The target is a phage head-tail adapter protein.

Target sequence: MKYDAVIYLITETDGQDDIGNYKPIKMKRKVYANPFTVGRAEFSAAAQKGLKPEYSFQVNTIDYASEEKAEYLGQEYDVYRTQQSGDKTTVYLTKRVANGRN

Starting nanobody, numbered sequentially along the chain: EVQLVESGGGLVQPGGSLRLSCAASGRISRNSIMAWFRQAPGQEREFVAGIRIGNGKLLYADSVRGRFTNSRDNSKNTLYLQMNSLRAEDTAVYYCAATPIDYVGRARNEEFYDYWGQGTLVTVSS

In silico complex, binder last:
Amino acid sequence: MKYDAVIYLITETDGQDDIGNYKPIKMKRKVYANPFTVGRAEFSAAAQKGLKPEYSFQVNTIDYASEEKAEYLGQEYDVYRTQQSGDKTTVYLTKRVANGRN
Amino acid sequence: EVQLVESGGGLVQPGGSLRLSCAASGRISRNSIMAWFRQAPGQEREFVAGIRIGNGKLLYADSVRGRFTNSRDNSKNTLYLQMNSLRAEDTAVYYCAATPIDYVGRARNEEFYDYWGQGTLVTVSS
């Protein structure tokens, strides 16, 4: 596998802007990843939860710290599922096309 | 399969404190969220507090921020809710809930929680 894709794993924490208003702080961390094709089984499983897979990437497990969001090619995605196999972790990304309840 | 058992509910005066516990059995992954929800009579169930297991991220409903503290022992599958400065509007049945393994849920989105405890009653009354 080649780690020739770049994604940014995103963490949000509570913070304040310059005048004290609540503002979440985003922190990005660059990781190298192998892009994978999302399989038919994943599309079926995700659809049962109202999710539409857009991308999947394999990263080294040590590089994933339970982040809920990722950026790929300038676009922000939700990490909706991960699957660990040894020292590798696959992260699954969605745009949350039906996520208006947040 | 995950099973959740709450304890620590009871009757307390306004301004008082209680500590709830939720013992979990079964597999909890680093992506899992463990959370407390509550439901007062005639009200919809609402999110109270949550913790993402793998990174310890804490989330609170605005109504309890600063009064309630969610915590978890790193070596245990036990979630705690310390409730301070209790008010009459905190009276409710409190439920422990958990998201399934492998799915990265969002704490406030009840639909990601497949596992629920039986609930424990907290009554705040003069």

All structures and binding outcomes here are computed predictions, and none has been measured.

The first variant makes two changes to the nanobody, R52K and Y103F. In CDR2, R52 forms a salt bridge with target E68, while Y103 in CDR3 lies against target K49, Y80 and R81. The variant ranks far lower than the starting design, with no reliable binding pose. Both changes are conservative, so at least one position may depend on fine details of its side chain.

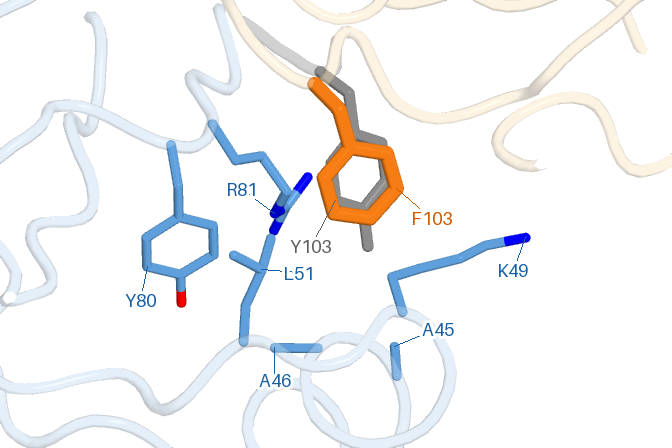
Y103F near target K49, Y80 and R81, with the old side chain gray, the new one orange and target residues blue. Each close-up shows one of several predicted models, with close polar atoms joined by dashes; some don't hold up in repeat predictions, and the text doesn't count them.

Next come D102P and G105R in CDR3. D102 shares a backbone hydrogen bond with target T82, and G105 has no stable contact. This pair is expected to reduce affinity sharply. Proline lacks a backbone NH and restricts the chain's shape, which could disrupt the pairing, though the arginine may also contribute.

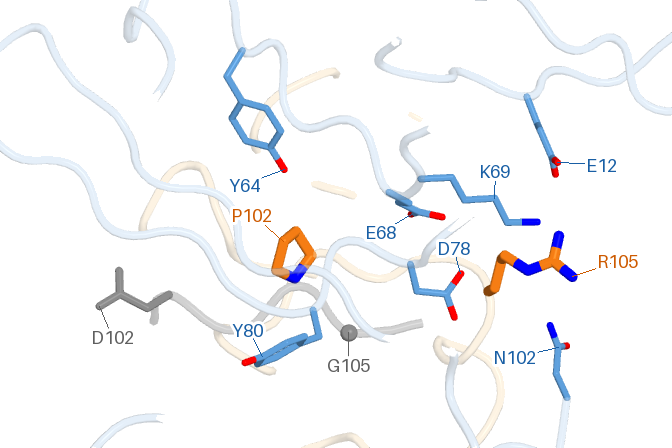
G105R and D102P on the starting pose, with target E68, D78 and Y80.

R30N, Y103N and N109Q arrive together. R30 in CDR1 touches target Y64 and S66, Y103 covers the patch around target Y80, and N109 grazes target N102. The combination underperforms badly in silico. Losing the broad tyrosine ring is one plausible cause.

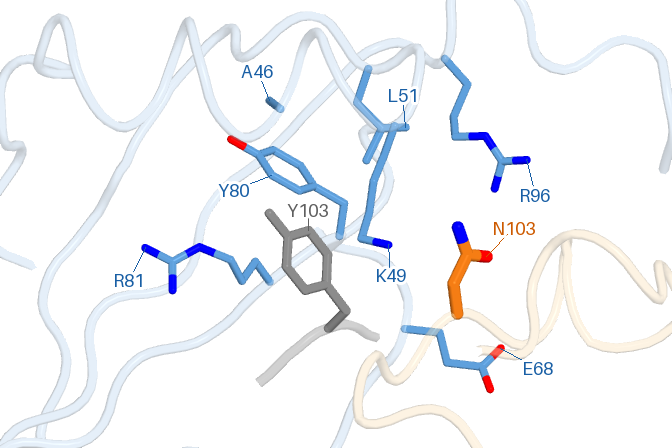
Y103N on the starting pose, beside target K49, Y80 and R81.

Another variant pairs N31S in CDR1 with D102P. Both original residues hydrogen-bond to target T82. It ranks far below the start, perhaps because two links to the same target residue are disturbed at once.

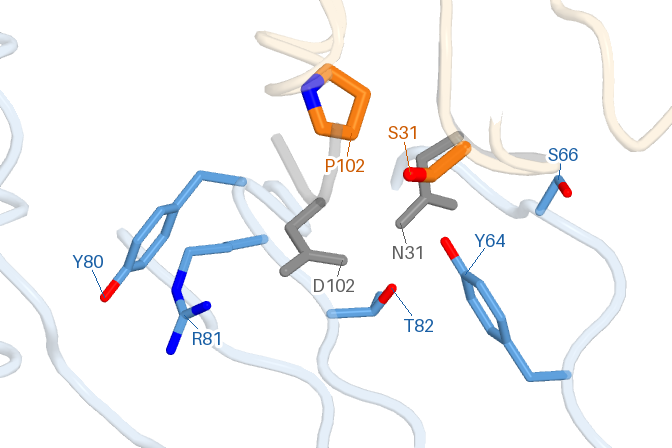
D102P and N31S on the starting pose, around target R81 and T82.

R52G alone removes the side chain that pairs with target E68. Predicted affinity drops steeply, and no convincing complex emerges. The arginine's charge and reach probably matter, and glycine may also loosen CDR2.

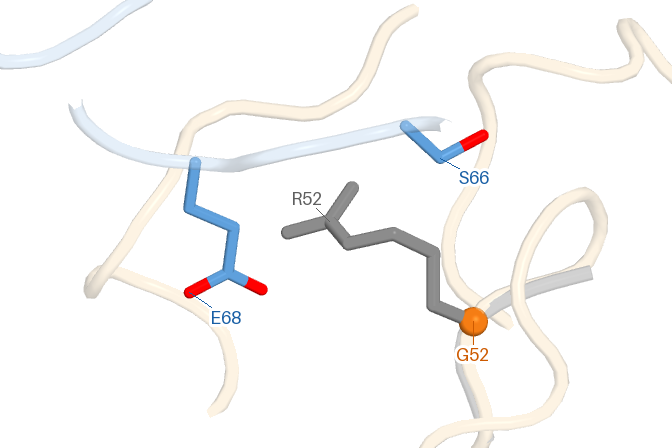
R52G on the starting pose, with target S66 and E68.

Y103K puts a flexible, positive side chain where the ring meets target K49, Y80 and R81. The result ranks far lower. Lysine offers no flat packing surface and would sit near two positive target residues, which suggests a poor match in both shape and charge.

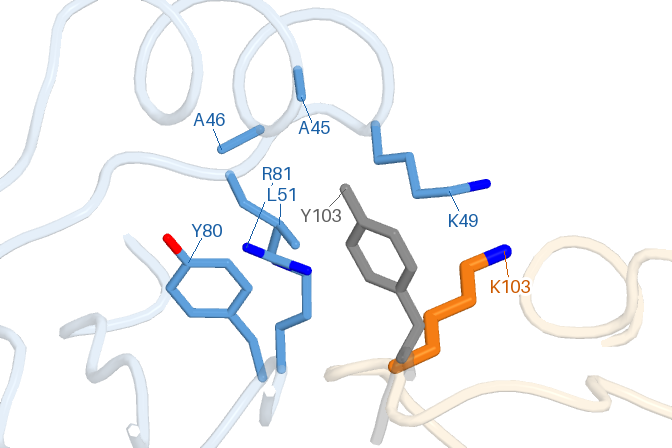
Y103K on the starting pose, among target K49, Y80 and R81.

The next changes are N55Q and V104R. N55 in CDR2 hydrogen-bonds to the backbone of target S66. V104 nestles among target E68, V79, Y80 and R81, pairing its backbone with that of Y80. A large loss of affinity is predicted. Arginine may be too long for the valine's niche, but its effect cannot be separated from the glutamine's.

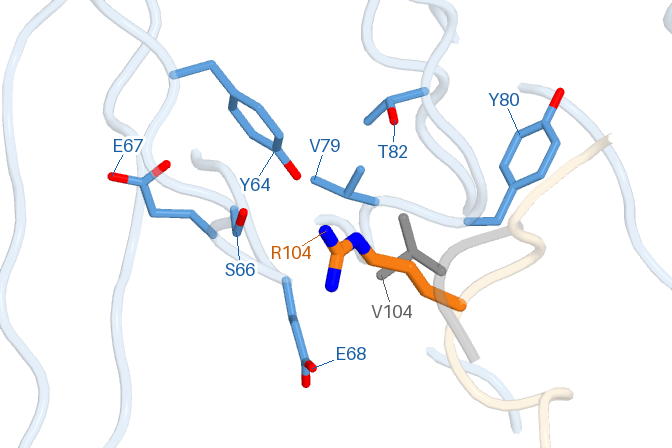
V104R beside target E68, V79 and Y80.

K57I replaces a CDR2 lysine that forms a salt bridge with target E68 and a hydrogen bond to the backbone of target E12. This variant ranks lower, though less drastically than the earlier ones. Isoleucine's side chain can make neither interaction, which likely explains the cost.

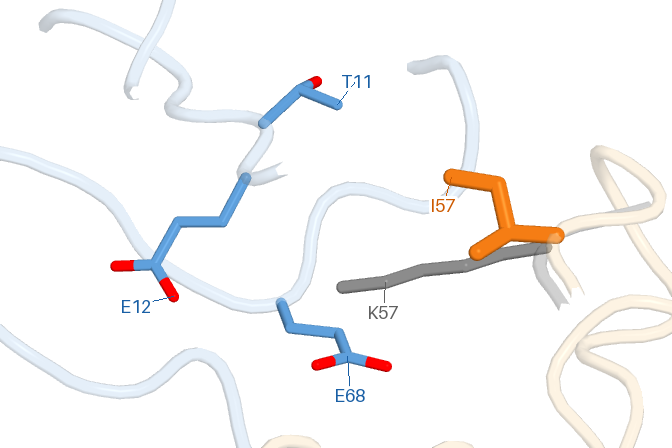
K57I on the starting pose, near target E12 and E68.

N31S now appears alone, shortening a residue that touches and hydrogen-bonds to target T82. It underperforms heavily in silico, so this change is costly even without D102P. Serine may be too short to stand in for asparagine.

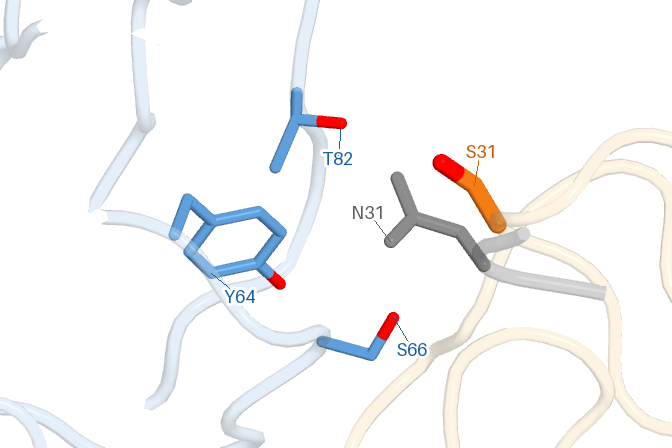
N31S on the starting pose, with target Y64, S66 and T82.

N55F swaps the asparagine bonded to the backbone of target S66 for an aromatic ring. The change is expected to enhance affinity greatly, and this variant becomes the current lead. F55 rests against target Y64, and the pose shifts. Binder R30 now meets target Q84, while binder N31 touches target Q83 and trades its hydrogen bond to T82 for one to the Q84 backbone. Links from binder K57 and R65 to target E12 and D14 disappear. Aromatic packing and the new seating apparently outweigh those losses.

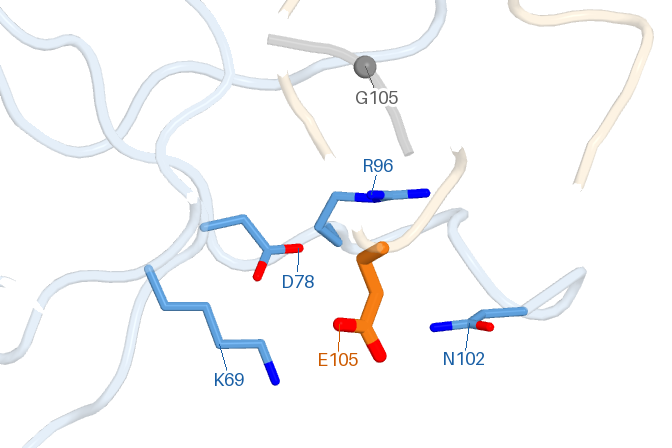
N55F near target Y64 and S66, with the old binder laid onto the new pose.

Building on that lead, a variant combines F55W, K57E and D102Y, whose original residues contact target Y64, S66 and T82, respectively. It ranks far lower and has no dependable pose. The larger rings might crowd the interface, or the glutamate might repel target E68.

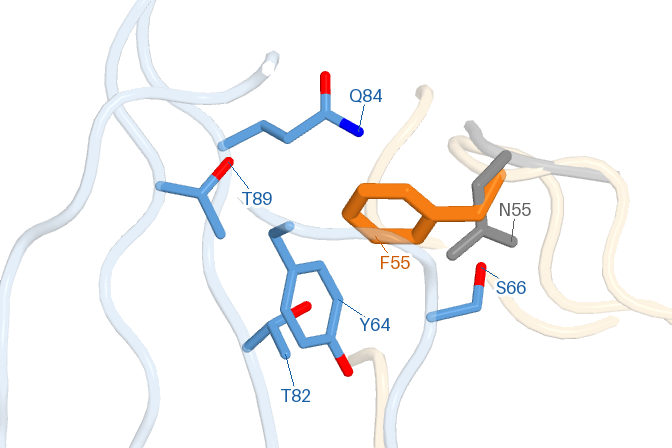
F55W and K57E with target Y64, S66 and E68.

R30N, N31S and D102R all face one target strand, where R30 touches Q84, N31 engages Q83 and Q84, and D102 bonds to T82. Together they are expected to reduce affinity substantially. N31S was costly alone in the starting design, but any of the three could contribute here.

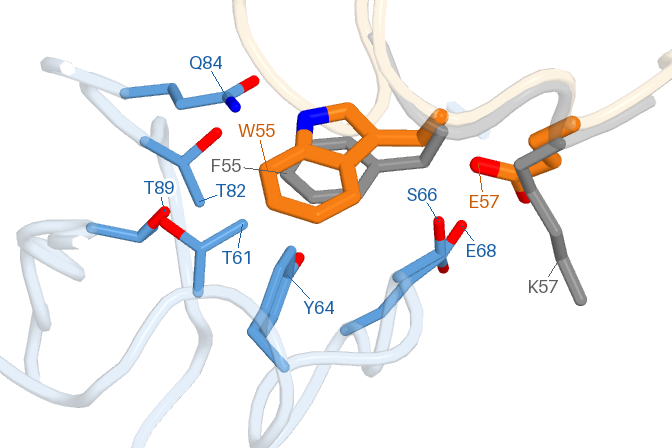
D102R and N31S along target T82, Q83 and Q84.

F55Y comes with the CDR3 changes R106Y and R108K. Beforehand, F55 touches target Y64, R106 touches target N102, and R108 has no lasting partner. The trio outperforms the current lead in silico, and all three changes carry forward. Y55 contacts both Y64 and S66 on the target, Y106 spreads across target L51, Y80, V97 and R101, and K108 meets target N102, adding a backbone hydrogen bond. A ring at 106 plausibly suits that partly hydrophobic patch, although no variant isolates its contribution.

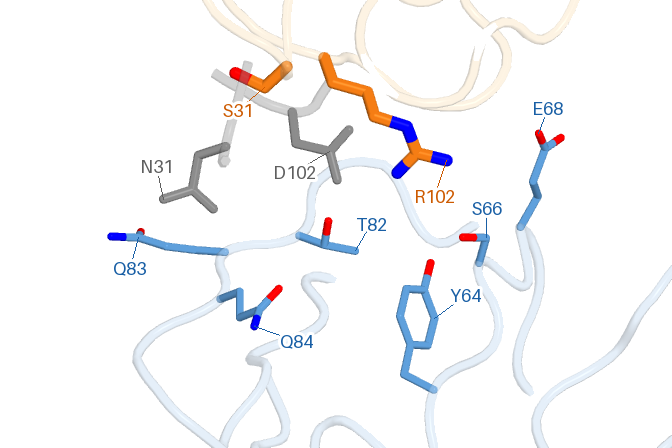

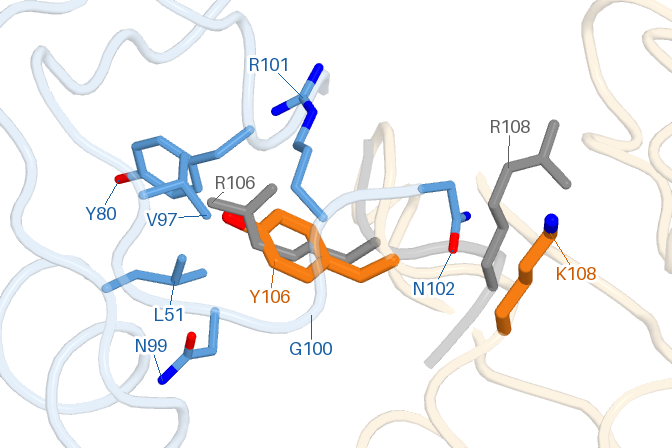

R106Y and R108K with target L51, Y80, V97, R101 and N102.

R30T and V104E follow. R30 hydrogen-bonds to target Q84, and V104 still occupies its niche beside target E68 and Y80. The variant falls far below the current lead in the ranking. T30 only brushes Q84. E104 keeps the backbone bond to Y80 but brings its negative charge close to E68, while binder R52 and Y55 lose contact with target S66. Charge repulsion is a likely contributor.

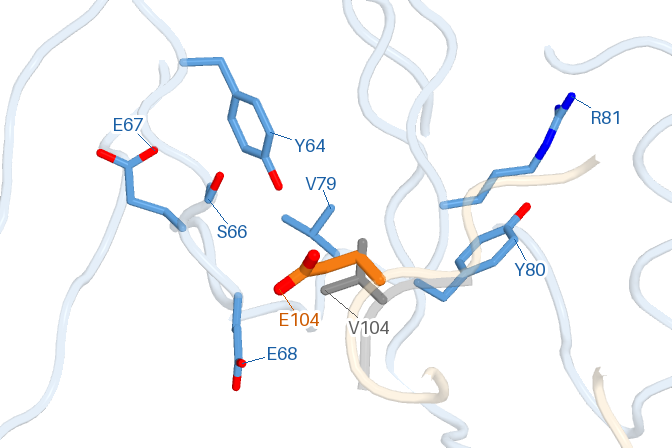
V104E near target E68, V79 and Y80.

Another combination is N31G, Y55Q and Y106W. N31 sits against target Q83 and Q84, Y55 against target Y64 and S66, and Y106 on the patch around target L51. Modelled affinity is much weaker, with no well-defined pose. Removing the asparagine side chain, losing one ring or enlarging the other could each be responsible.

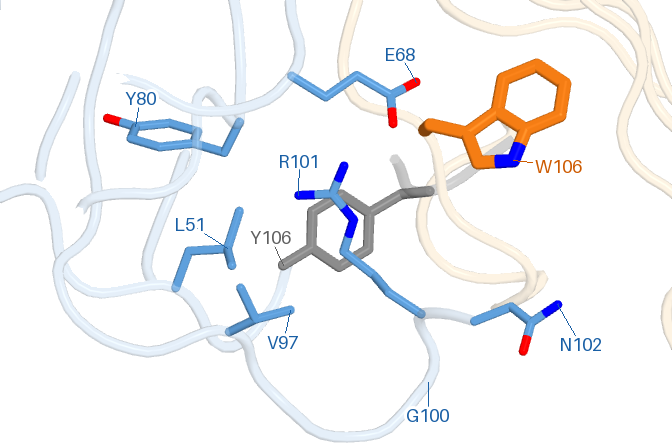
Y106W among target L51, Y80, V97 and R101.

G105H and Y106R alter neighbors in CDR3. In the current lead, G105 pairs its backbone with target N102, and Y106 covers target L51, Y80, V97 and R101. This variant ranks far lower. H105 bonds instead to the backbones of target E68 and V79, R106 merely skims target K49, G50 and L51, and binder K108 loses its packing against N102. The new hydrogen bonds seem unable to repay the lost contacts.

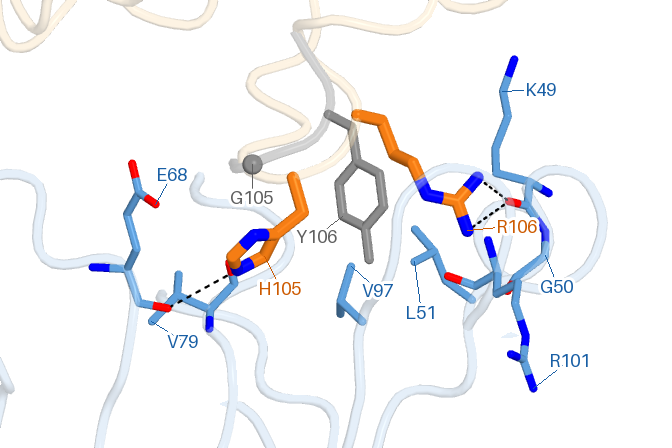
Y106R and G105H with target K49, L51, E68 and V79.

G54L adds a side chain in CDR2, where glycine makes no consistent contact, and I101G removes one in CDR3 that leans on target R81. The pair is expected to enhance affinity, and both changes are kept. L54 reaches target Q84, while G101 has no steady partner. Binder Y103 gains packing against target Y80 and binder D114 forms a salt bridge with target K49, as binder R30 loses its packing on Q84 and binder E111 its bond to K49. The leucine's added surface, a more flexible CDR3, or both may account for the gain.

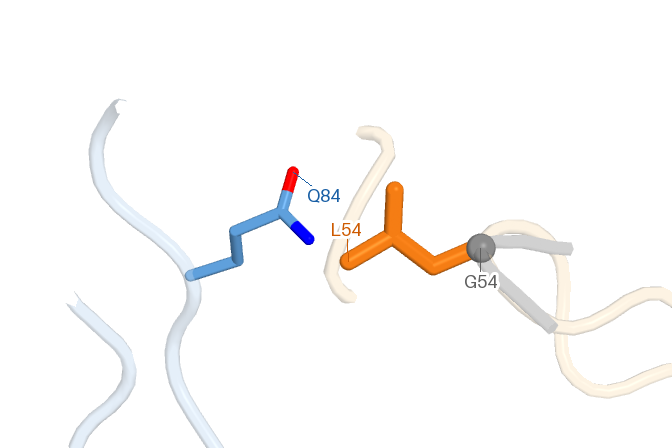
G54L beside target Q84.

The best design overall carries G54L, N55Y (by way of phenylalanine), I101G, R106Y and R108K. It ranks far higher than the start, and its interface is predicted with confidence.

Final sequence: EVQLVESGGGLVQPGGSLRLSCAASGRISRNSIMAWFRQAPGQEREFVAGIRILYGKLLYADSVRGRFTNSRDNSKNTLYLQMNSLRAEDTAVYYCAATPGDYVGYAKNEEFYDYWGQGTLVTVSS

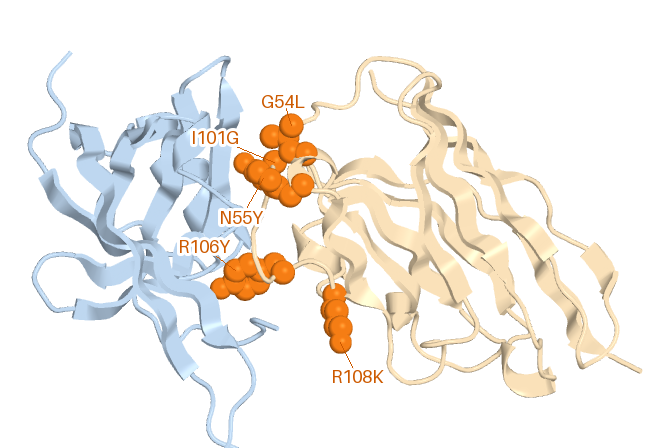
The final complex, with the target pale blue, the binder pale orange and side chains that differ from the start as orange spheres.

For this target, the predictions favor a CDR3 that pairs backbone to backbone, with binder D102, V104 and G105 bonding to target T82, Y80 and N102. They favor a compact, nonpolar side chain at binder position 104, and tyrosines at 103 and 106 over the surface around target L51 and Y80. Binder F112 and D114 add packing and a salt bridge at target K49.

In CDR2, the clearest predicted gain comes from phenylalanine at 55 against target Y64, and tyrosine also fits there. The best design keeps binder R52 for hydrogen bonds to target Y64 and S66, and a positive K57 opposite target E68. Binder N31 and L54 meet target Q84 with a hydrogen bond and nonpolar packing, respectively.

Single changes argue against shortening N31, stripping R52 of its side chain, making K57 hydrophobic or putting lysine at 103. With less certainty, because they appear only in combinations, the predictions also disfavor proline at 102, either charge at 104 and bulky replacements for G105.